A binder to this site on a DUF2442 domain-containing protein from Acidimicrobiales faces mixed chemistry: aromatic and methionine side chains lie among acidic ones. It has to cover the greasy surface without stranding the polar groups.

Target sequence: MDASRPPQAVEVQARQPFKLWIRFDDGVSGIVDLAEWSTRGVFTAWSDVSFFRTAHVRPYGAIAWGQDDALELDPTSMYMDLTGKSFEDLHPKPWPDLVS

Starting binder, a nanobody numbered sequentially along its chain: EVQLVESGGGLVQPGGSLRLSCAASGVTFFLNIMGWFRQAPGKGREFVATHDLMINGPRTNYADSVKGRFTISRDNAGNSVYLQMNSLRAEDTAVYYCLFYTFGLRSPGEEYDYWGQGTQVTVSS

Folding the sequences together gives this model.
């Protein structure tokens, strides 16, 4: 497994209410609860149950909803929640210098 | 595109305090990480602190060298992050860079991080 990039989602299932079961390409899987976000901005679309059930994985591992992928999320934050890994844990390469 | 503006740097005596601010603009905010890295002359960039806006609620992370002295926080809108730096030491002297890391969709191998121009913090007697 290449530890220099975040694991990618490979499977997702919508679960009621406002939950996703997600499996990543490294074998990590679990349930994330999206309810707190369901009243915020574009995520209010999730209150339509038929829309929420369209959850699927796109190429490169993004989670998307709708037939035209009208709403998408990168699941890396979900991976961090499931595993407890930090931002630093997911970026093993030395950071490039910003000062010349 | 995301634009980051840092402020609050300056010159302070050992034991003093400074408060850094970073304001983000220019894009719809999904779940994200904002925080601070620092770089002293001749050294690599060092992690300082992050405020992670996560599905399960916010969490904070600190480098061991700053725990108990620095506190990261974010405004209610989530567009700005602050670093309260207390009990400053000469070793804290560096350019402090604001990080904005978005969980947005990108091609494989692309970075999701945005960096400010930096603000100088100098701790000297």
């Amino acid at each position: 497994m290449d530890a220099s990039r975040p694991p990618q989602a490979v499977e997702v299932q919508a679960r009621q209410p406002f939950k996703l079961w997600i499996r990543f390409d490294d074998g990590v899987s679990g349930i994330v609860d999206l309810a707190e976000w369901s009243t915020r901005g574009v995520f209010t679309a999730w209150s339509d149950v038929s829309f929420f059930r369209t959850a699927h994985v796109r190429p490169y591992g993004a989670i998307a909803w709708g037939q035209d992928d009208a709403l998408e999320l990168d699941p890396t934050s979900m991976y961090m929640d499931l595993t407890g890994k930090s931002f630093e844990d997911l970026h093993p390469k030395p950071w490039p210098d910003l000062v010349s | 595109e995301v634009q980051l503006v840092e402020s609050g740097g300056g010159l302070v005596q050992p034991g003093g305090s400074l408060r850094l601010s970073c304001a983000a603009s220019g894009v719809t905010f999904f779940l994200n990480i904002m925080g601070w890295f620092r770089q002293a002359p001749g050294k690599g960039r060092e992690f300082v602190a992050t405020h992670d806006l996560m599905i399960n609620g916010p969490r904070t992370n600190y480098a061991d060298s700053v725990k108990g002295r620095f506190t990261i926080s974010r405004d209610n809108a989530g567009n700005s992050v602050y670093l309260q730096m207390n009990s400053l030491r000469a070793e804290d002297t560096a350019v402090y860079y604001c990080l904005f890391y978005t969980f947005g969709l990108r091609s494989p191998g692309e970075e999701y991080d945005y960096w400010g121009q930096g603000t100088q913090v100098t701790v000297s007697s």

All structures and outcomes here are computed, with no experiment to confirm them. Each design mutates the working design, meaning the best so far, and is compared with it.

The binder's L105, in CDR3, only grazes target E72. Is L105→K positive, negative or null for predicted affinity?

Null, most likely, so the starting binder stays. The binder repositions, leaving the lysine near target Y60 and A62 with no salt bridge. New hydrophobic contacts elsewhere may offset two lost backbone hydrogen bonds.

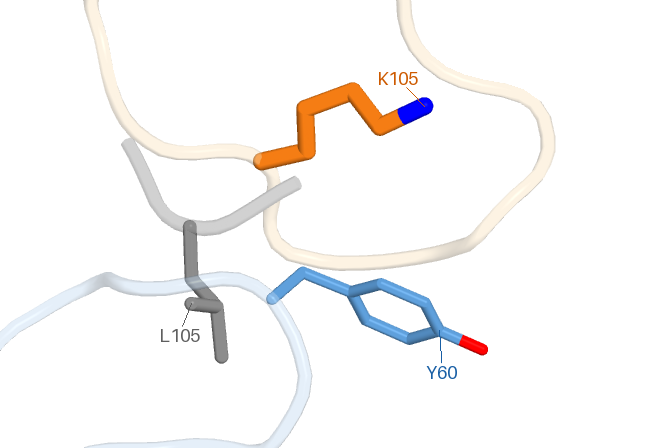
L105→K near target Y60, with the old binder overlaid on the new pose, the old side chain gray, the new one orange and the target blue. In every panel, a dashed line is a polar contact in that particular model; the text goes by what most predictions agree on, which may be fewer bonds.

In CDR2, R59 hydrogen-bonds to the backbone of target K85. In CDR3, F103 lies against target D74, T76, S77 and M80, sharing a backbone hydrogen bond with D74. Say we engineer in R59→A/F103→L: gain, loss or no real change?

A predicted loss, with no reliable pose to inspect. Removing a hydrogen-bond donor and an aromatic ring together leaves their separate costs unknown.

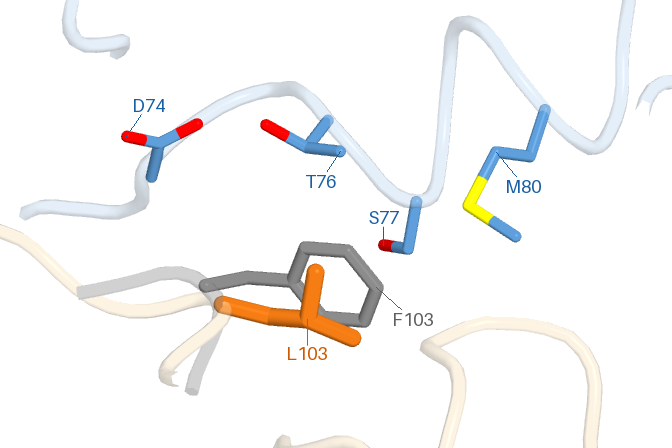
The F103→L site with target D74, T76, S77 and M80.

D52 in CDR2 just reaches target M80, while L105 skirts target E72. If we swap in D52→E/L105→R, does the binder hold on any differently?

Yes, it is predicted to hold better, and this becomes the working design. In a shifted pose, the longer E52 rests on target M80, and R105 forms a backbone-to-backbone hydrogen bond with target Y60, despite like charge from target R5 nearby. Several other contacts change, so neither mutation can take the credit alone.

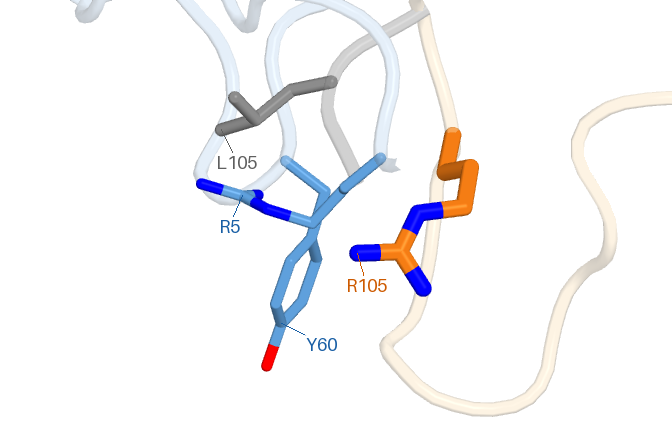
L105→R with target R5 and Y60, the old binder overlaid on the new pose.

I33 in CDR1 now fits against target T76, M80 and F87. Does I33→F help or hurt?

It hurts predicted binding. The ring keeps target M80 and F87 but loses T76, and the binder's L31 and R105 each give up a backbone hydrogen bond. The extra bulk probably disturbs the surrounding fit.

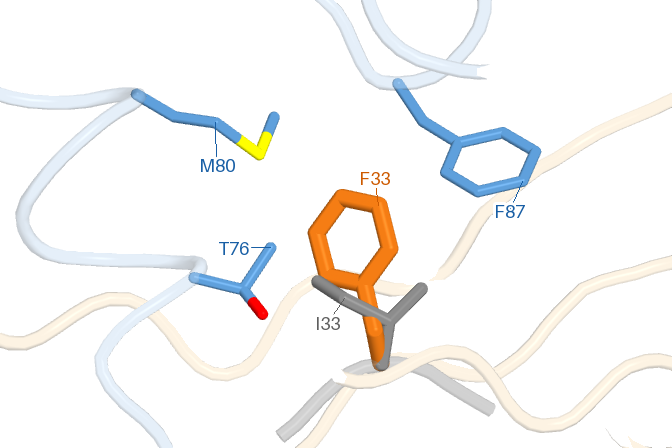
I33→F beside target T76, M80 and F87.

In CDR3, Y101 leans on target F87 and H91, and T102 hydrogen-bonds to target D74. How would Y101→T/T102→R change engagement?

Modelled engagement weakens greatly, and no trustworthy pose emerges. Arginine might seem a good partner for aspartate, but losing the ring, crowding position 102, or both could outweigh that attraction.

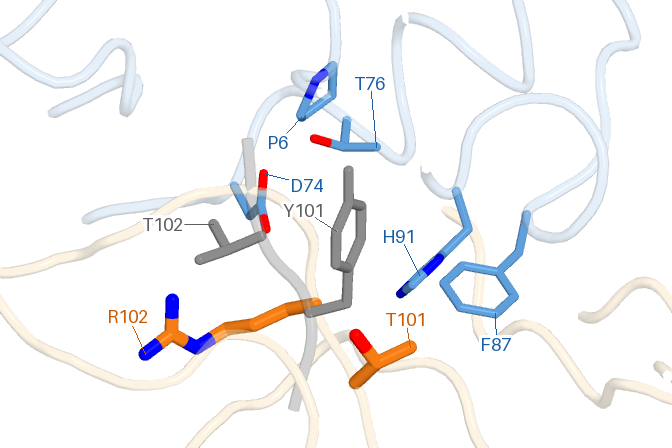
The Y101→T/T102→R sites with target D74, F87 and H91.

In the working design, F103 nestles among target P6, P7, T76, Y79 and L90, and its backbone bonds to T76. Does F103→Y rate as positive, negative or null?

Strongly negative for predicted affinity. The tyrosine makes backbone hydrogen bonds to target D74 and T76, but only T76 remains of the ring's packing partners. A hydroxyl is probably hard to accommodate in that largely nonpolar pocket.

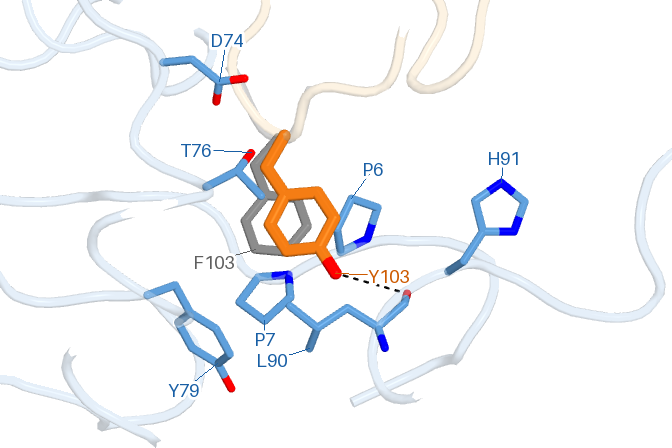
F103→Y with target P6, P7, T76, Y79 and L90.

T28 in CDR1 hydrogen-bonds to target E72, and N56 in CDR2 to target D81. Say we introduce T28→N/N56→H: gain, loss or no real change?

The prediction is a loss. N28 preserves the bond to target E72, whereas H56 merely brushes D81 and its neighbors, and the binder's M54 also loses touch with D81. That points toward position 56, though the mutations are not tested separately.

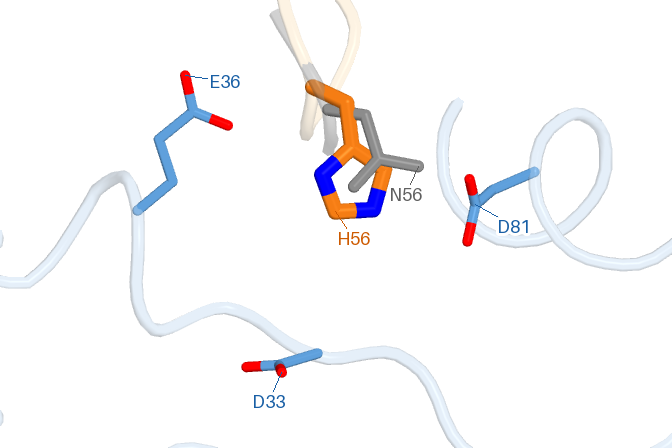
N56→H near target D33, E36 and D81.

G104 in CDR3 makes only glancing contact with target Y60, G61, A62, D74 and P75. If we swap in G104→Y, does the hold change?

Yes, the computed hold improves, and the mutation joins the working design. The binder resettles with the new ring against target V42, F43, L71 and L73, and its I55 regains a backbone hydrogen bond to target D81. Covering a hydrophobic patch that glycine cannot fill is the likely benefit.

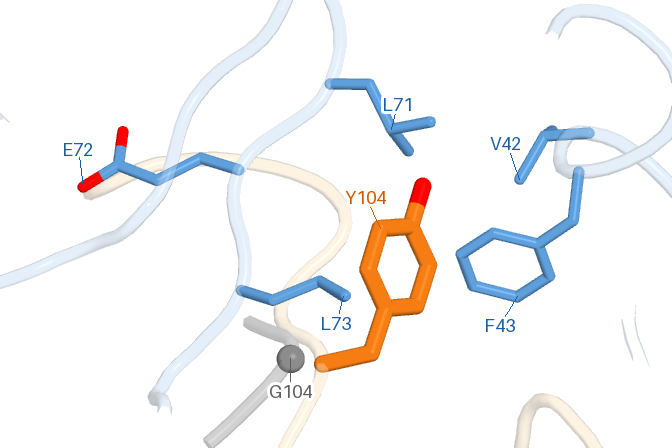
G104→Y with target V42, F43, L71 and L73, the old binder overlaid on the new pose.

T28 now grazes target F43, while R59 hydrogen-bonds to the backbone of target M80 and K85. Does T28→M/R59→W help or hurt?

It is predicted to hurt badly. Neither new side chain finds a lasting partner. Losing R59 is the likelier cause, since tryptophan cannot copy the way arginine donates hydrogen bonds to several backbone carbonyls at once.

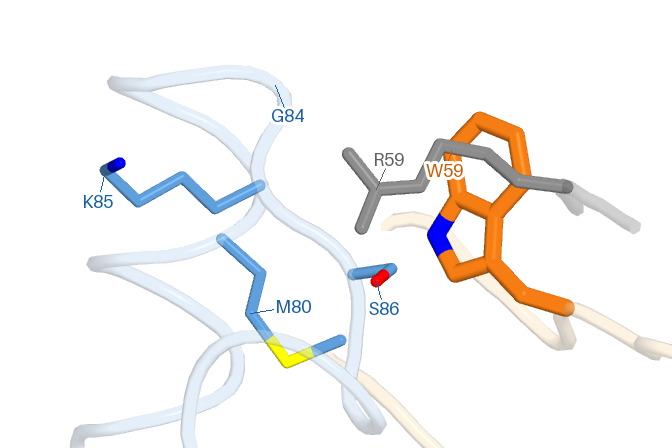
R59→W with target M80, G84, K85 and S86.

I33 rests against target F87, and L53 in CDR2 against target W37. How would I33→V/L53→I change engagement?

It strengthens predicted engagement, and both mutations are carried forward. V33 still meets target F87, I53 eases away from target W37, and the binder's E52 comes close to the like-charged target E88. These contacts do not explain the gain or show which mutation supplies it.

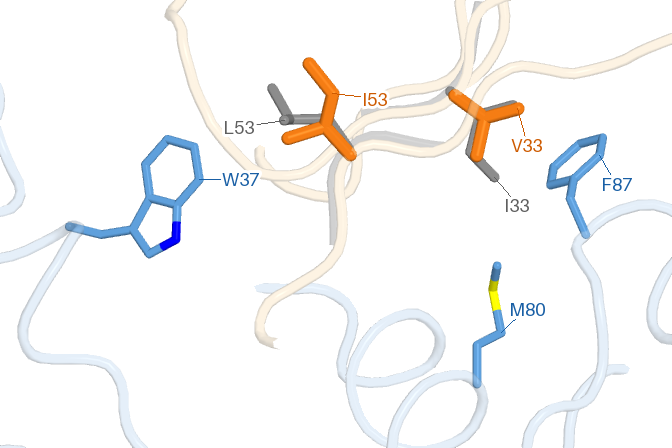
I33→V/L53→I with target W37, M80 and F87.

The ring of Y101 sits against target F87. Is Y101→G positive, negative or null for affinity?

Very negative, according to the prediction. Glycine keeps no stable contact, and the binder's F30 loses target W46 and L73. Although the binder's F103 picks up target F87, the tyrosine seems needed both to cover that residue and to brace the loop.

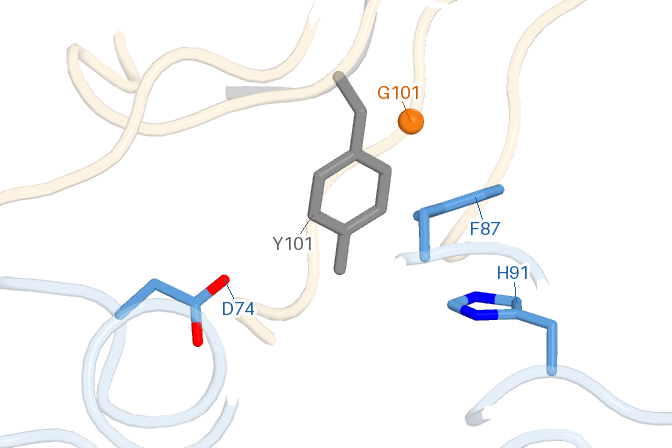
Y101→G with target D74, F87 and H91.

F103 again lies along target D74, T76, S77 and M80, backbone-bonded to D74, while R105 hardly reaches target E72. Say we build F103→N/R105→Y: gain, loss or no real change?

A large predicted loss. Y105 spreads over target E72, L73 and D74, but N103 retains only target S77, to which it hydrogen-bonds. The added contacts probably cannot replace the phenyl ring and the lost backbone bond.

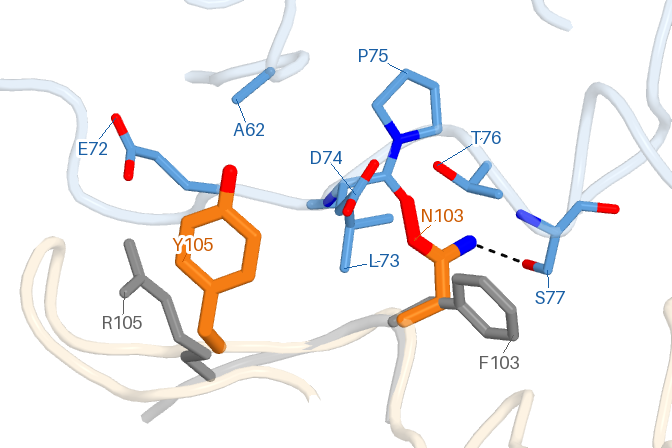
F103→N/R105→Y with target E72, L73, D74 and S77.

F29 in CDR1 lightly touches target R40 and F43. If we swap in F29→S, does the binder hold on any differently?

Yes, it is expected to lose hold. Serine makes no consistent contact, and the binder's neighboring F30 slips off target W37, W46 and L73. F29 may matter mainly by positioning that neighbor.

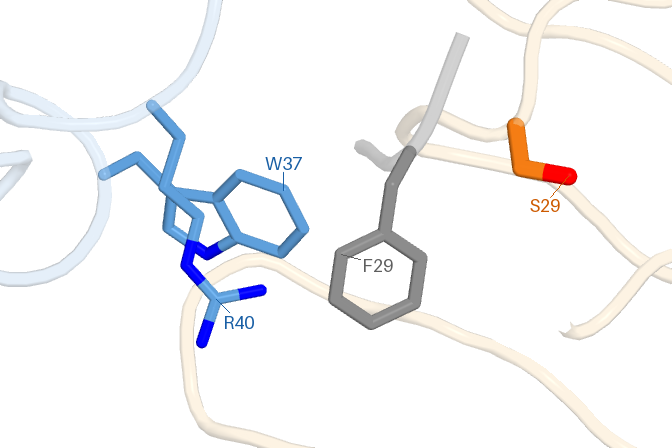
F29→S near target W37 and R40.

E52 touches target M80 and bonds to the backbone of F87, close to the negative E88. R59 bonds to the backbone of target M80, G84 and K85. Does E52→Y/R59→S help or hurt?

It hurts predicted binding severely. In an altered pose, Y52 keeps its predecessor's contacts and replaces the charge conflict with a hydrogen bond to target E88, but S59 holds on to nothing. The missing arginine bonds plausibly outweigh any local improvement.

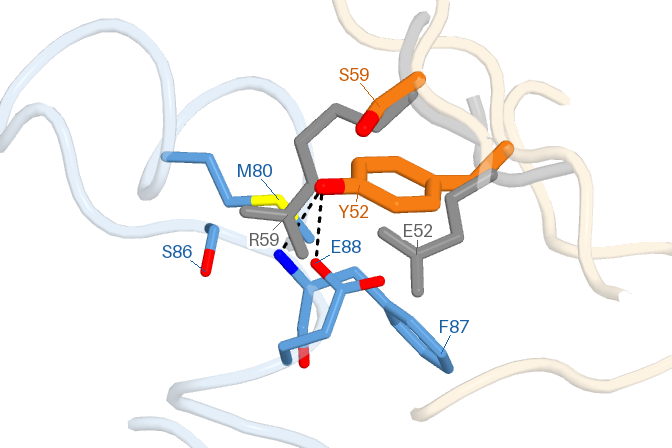
E52→Y/R59→S with target M80, S86, F87 and E88, the old binder overlaid on the new pose.

F29 sits loosely by target R40 and F43, and Y112 in CDR3 rests on target D74. How would F29→I/Y112→N change engagement?

Predicted engagement is about the same, so the working design stays. I29 skims target W37, N112 skims target D74, and the binder's Y101 adds target H91. F30 keeps its partners, suggesting that isoleucine supplies hydrophobic support that serine lacks.

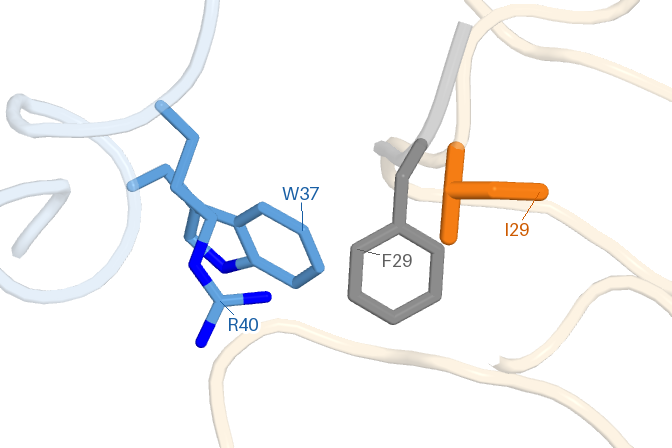
F29→I near target W37 and R40.

F103 covers target D74, T76, S77 and M80 and shares a backbone hydrogen bond with D74. Does F103→V rate as positive, negative or null?

Sharply negative for computed affinity. Valine preserves the backbone bond but none of the packing, and the binder's F30 and L31 lose contacts too. Being hydrophobic is apparently not enough without the ring's size and reach.

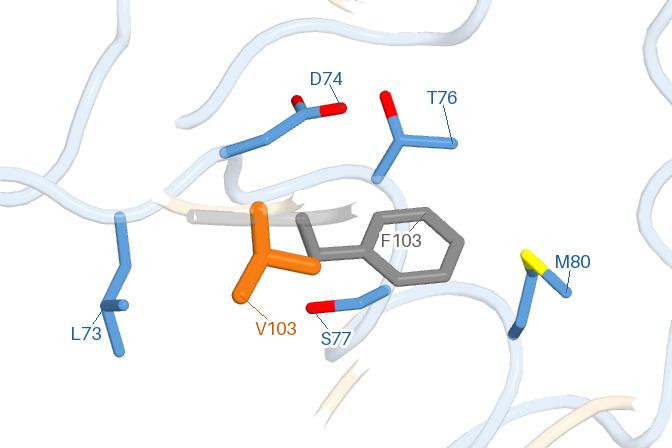
F103→V with target D74, T76, S77 and M80.

The best design overall carries I33→V/D52→E/L53→I/G104→Y/L105→R. It is predicted to bind far better than the starting nanobody, though confidence in its modelled interface is only moderate.

Final sequence: EVQLVESGGGLVQPGGSLRLSCAASGVTFFLNVMGWFRQAPGKGREFVATHEIMINGPRTNYADSVKGRFTISRDNAGNSVYLQMNSLRAEDTAVYYCLFYTFYRRSPGEEYDYWGQGTQVTVSS

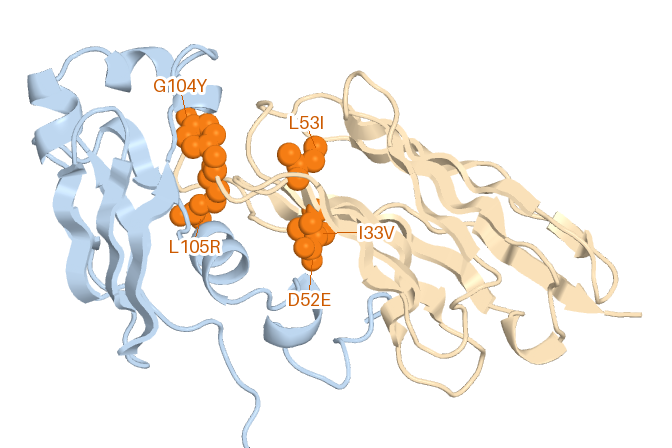
The final complex, with the target pale blue, the binder pale orange and the mutated side chains as orange spheres.

For this target, the predictions favor a trio of CDR3 aromatics: Y101 against target F87, F103 along target D74, T76, S77 and M80, and Y104 over target V42, F43, L71 and L73. In CDR1, they favor a hydrophobic residue at 29 beside F30, which covers target W37, F43, W46 and L73, and a compact aliphatic residue at 33.

In CDR2, the favored designs keep I55 and N56 hydrogen-bonded to target D81, and R59 reaching the backbone of target M80, G84 and K85. Every design that replaces R59 fares worse, although each also carries a second mutation. Framework contacts with the target's tail, from W95 to L98, complete the modelled interface but are never probed by mutation.

The predictions argue against shrinking 101 or 103, adding a hydroxyl at 103, putting a bulky ring at 33 or a small polar residue at 29, and giving up established packing or backbone bonds for a promising polar contact.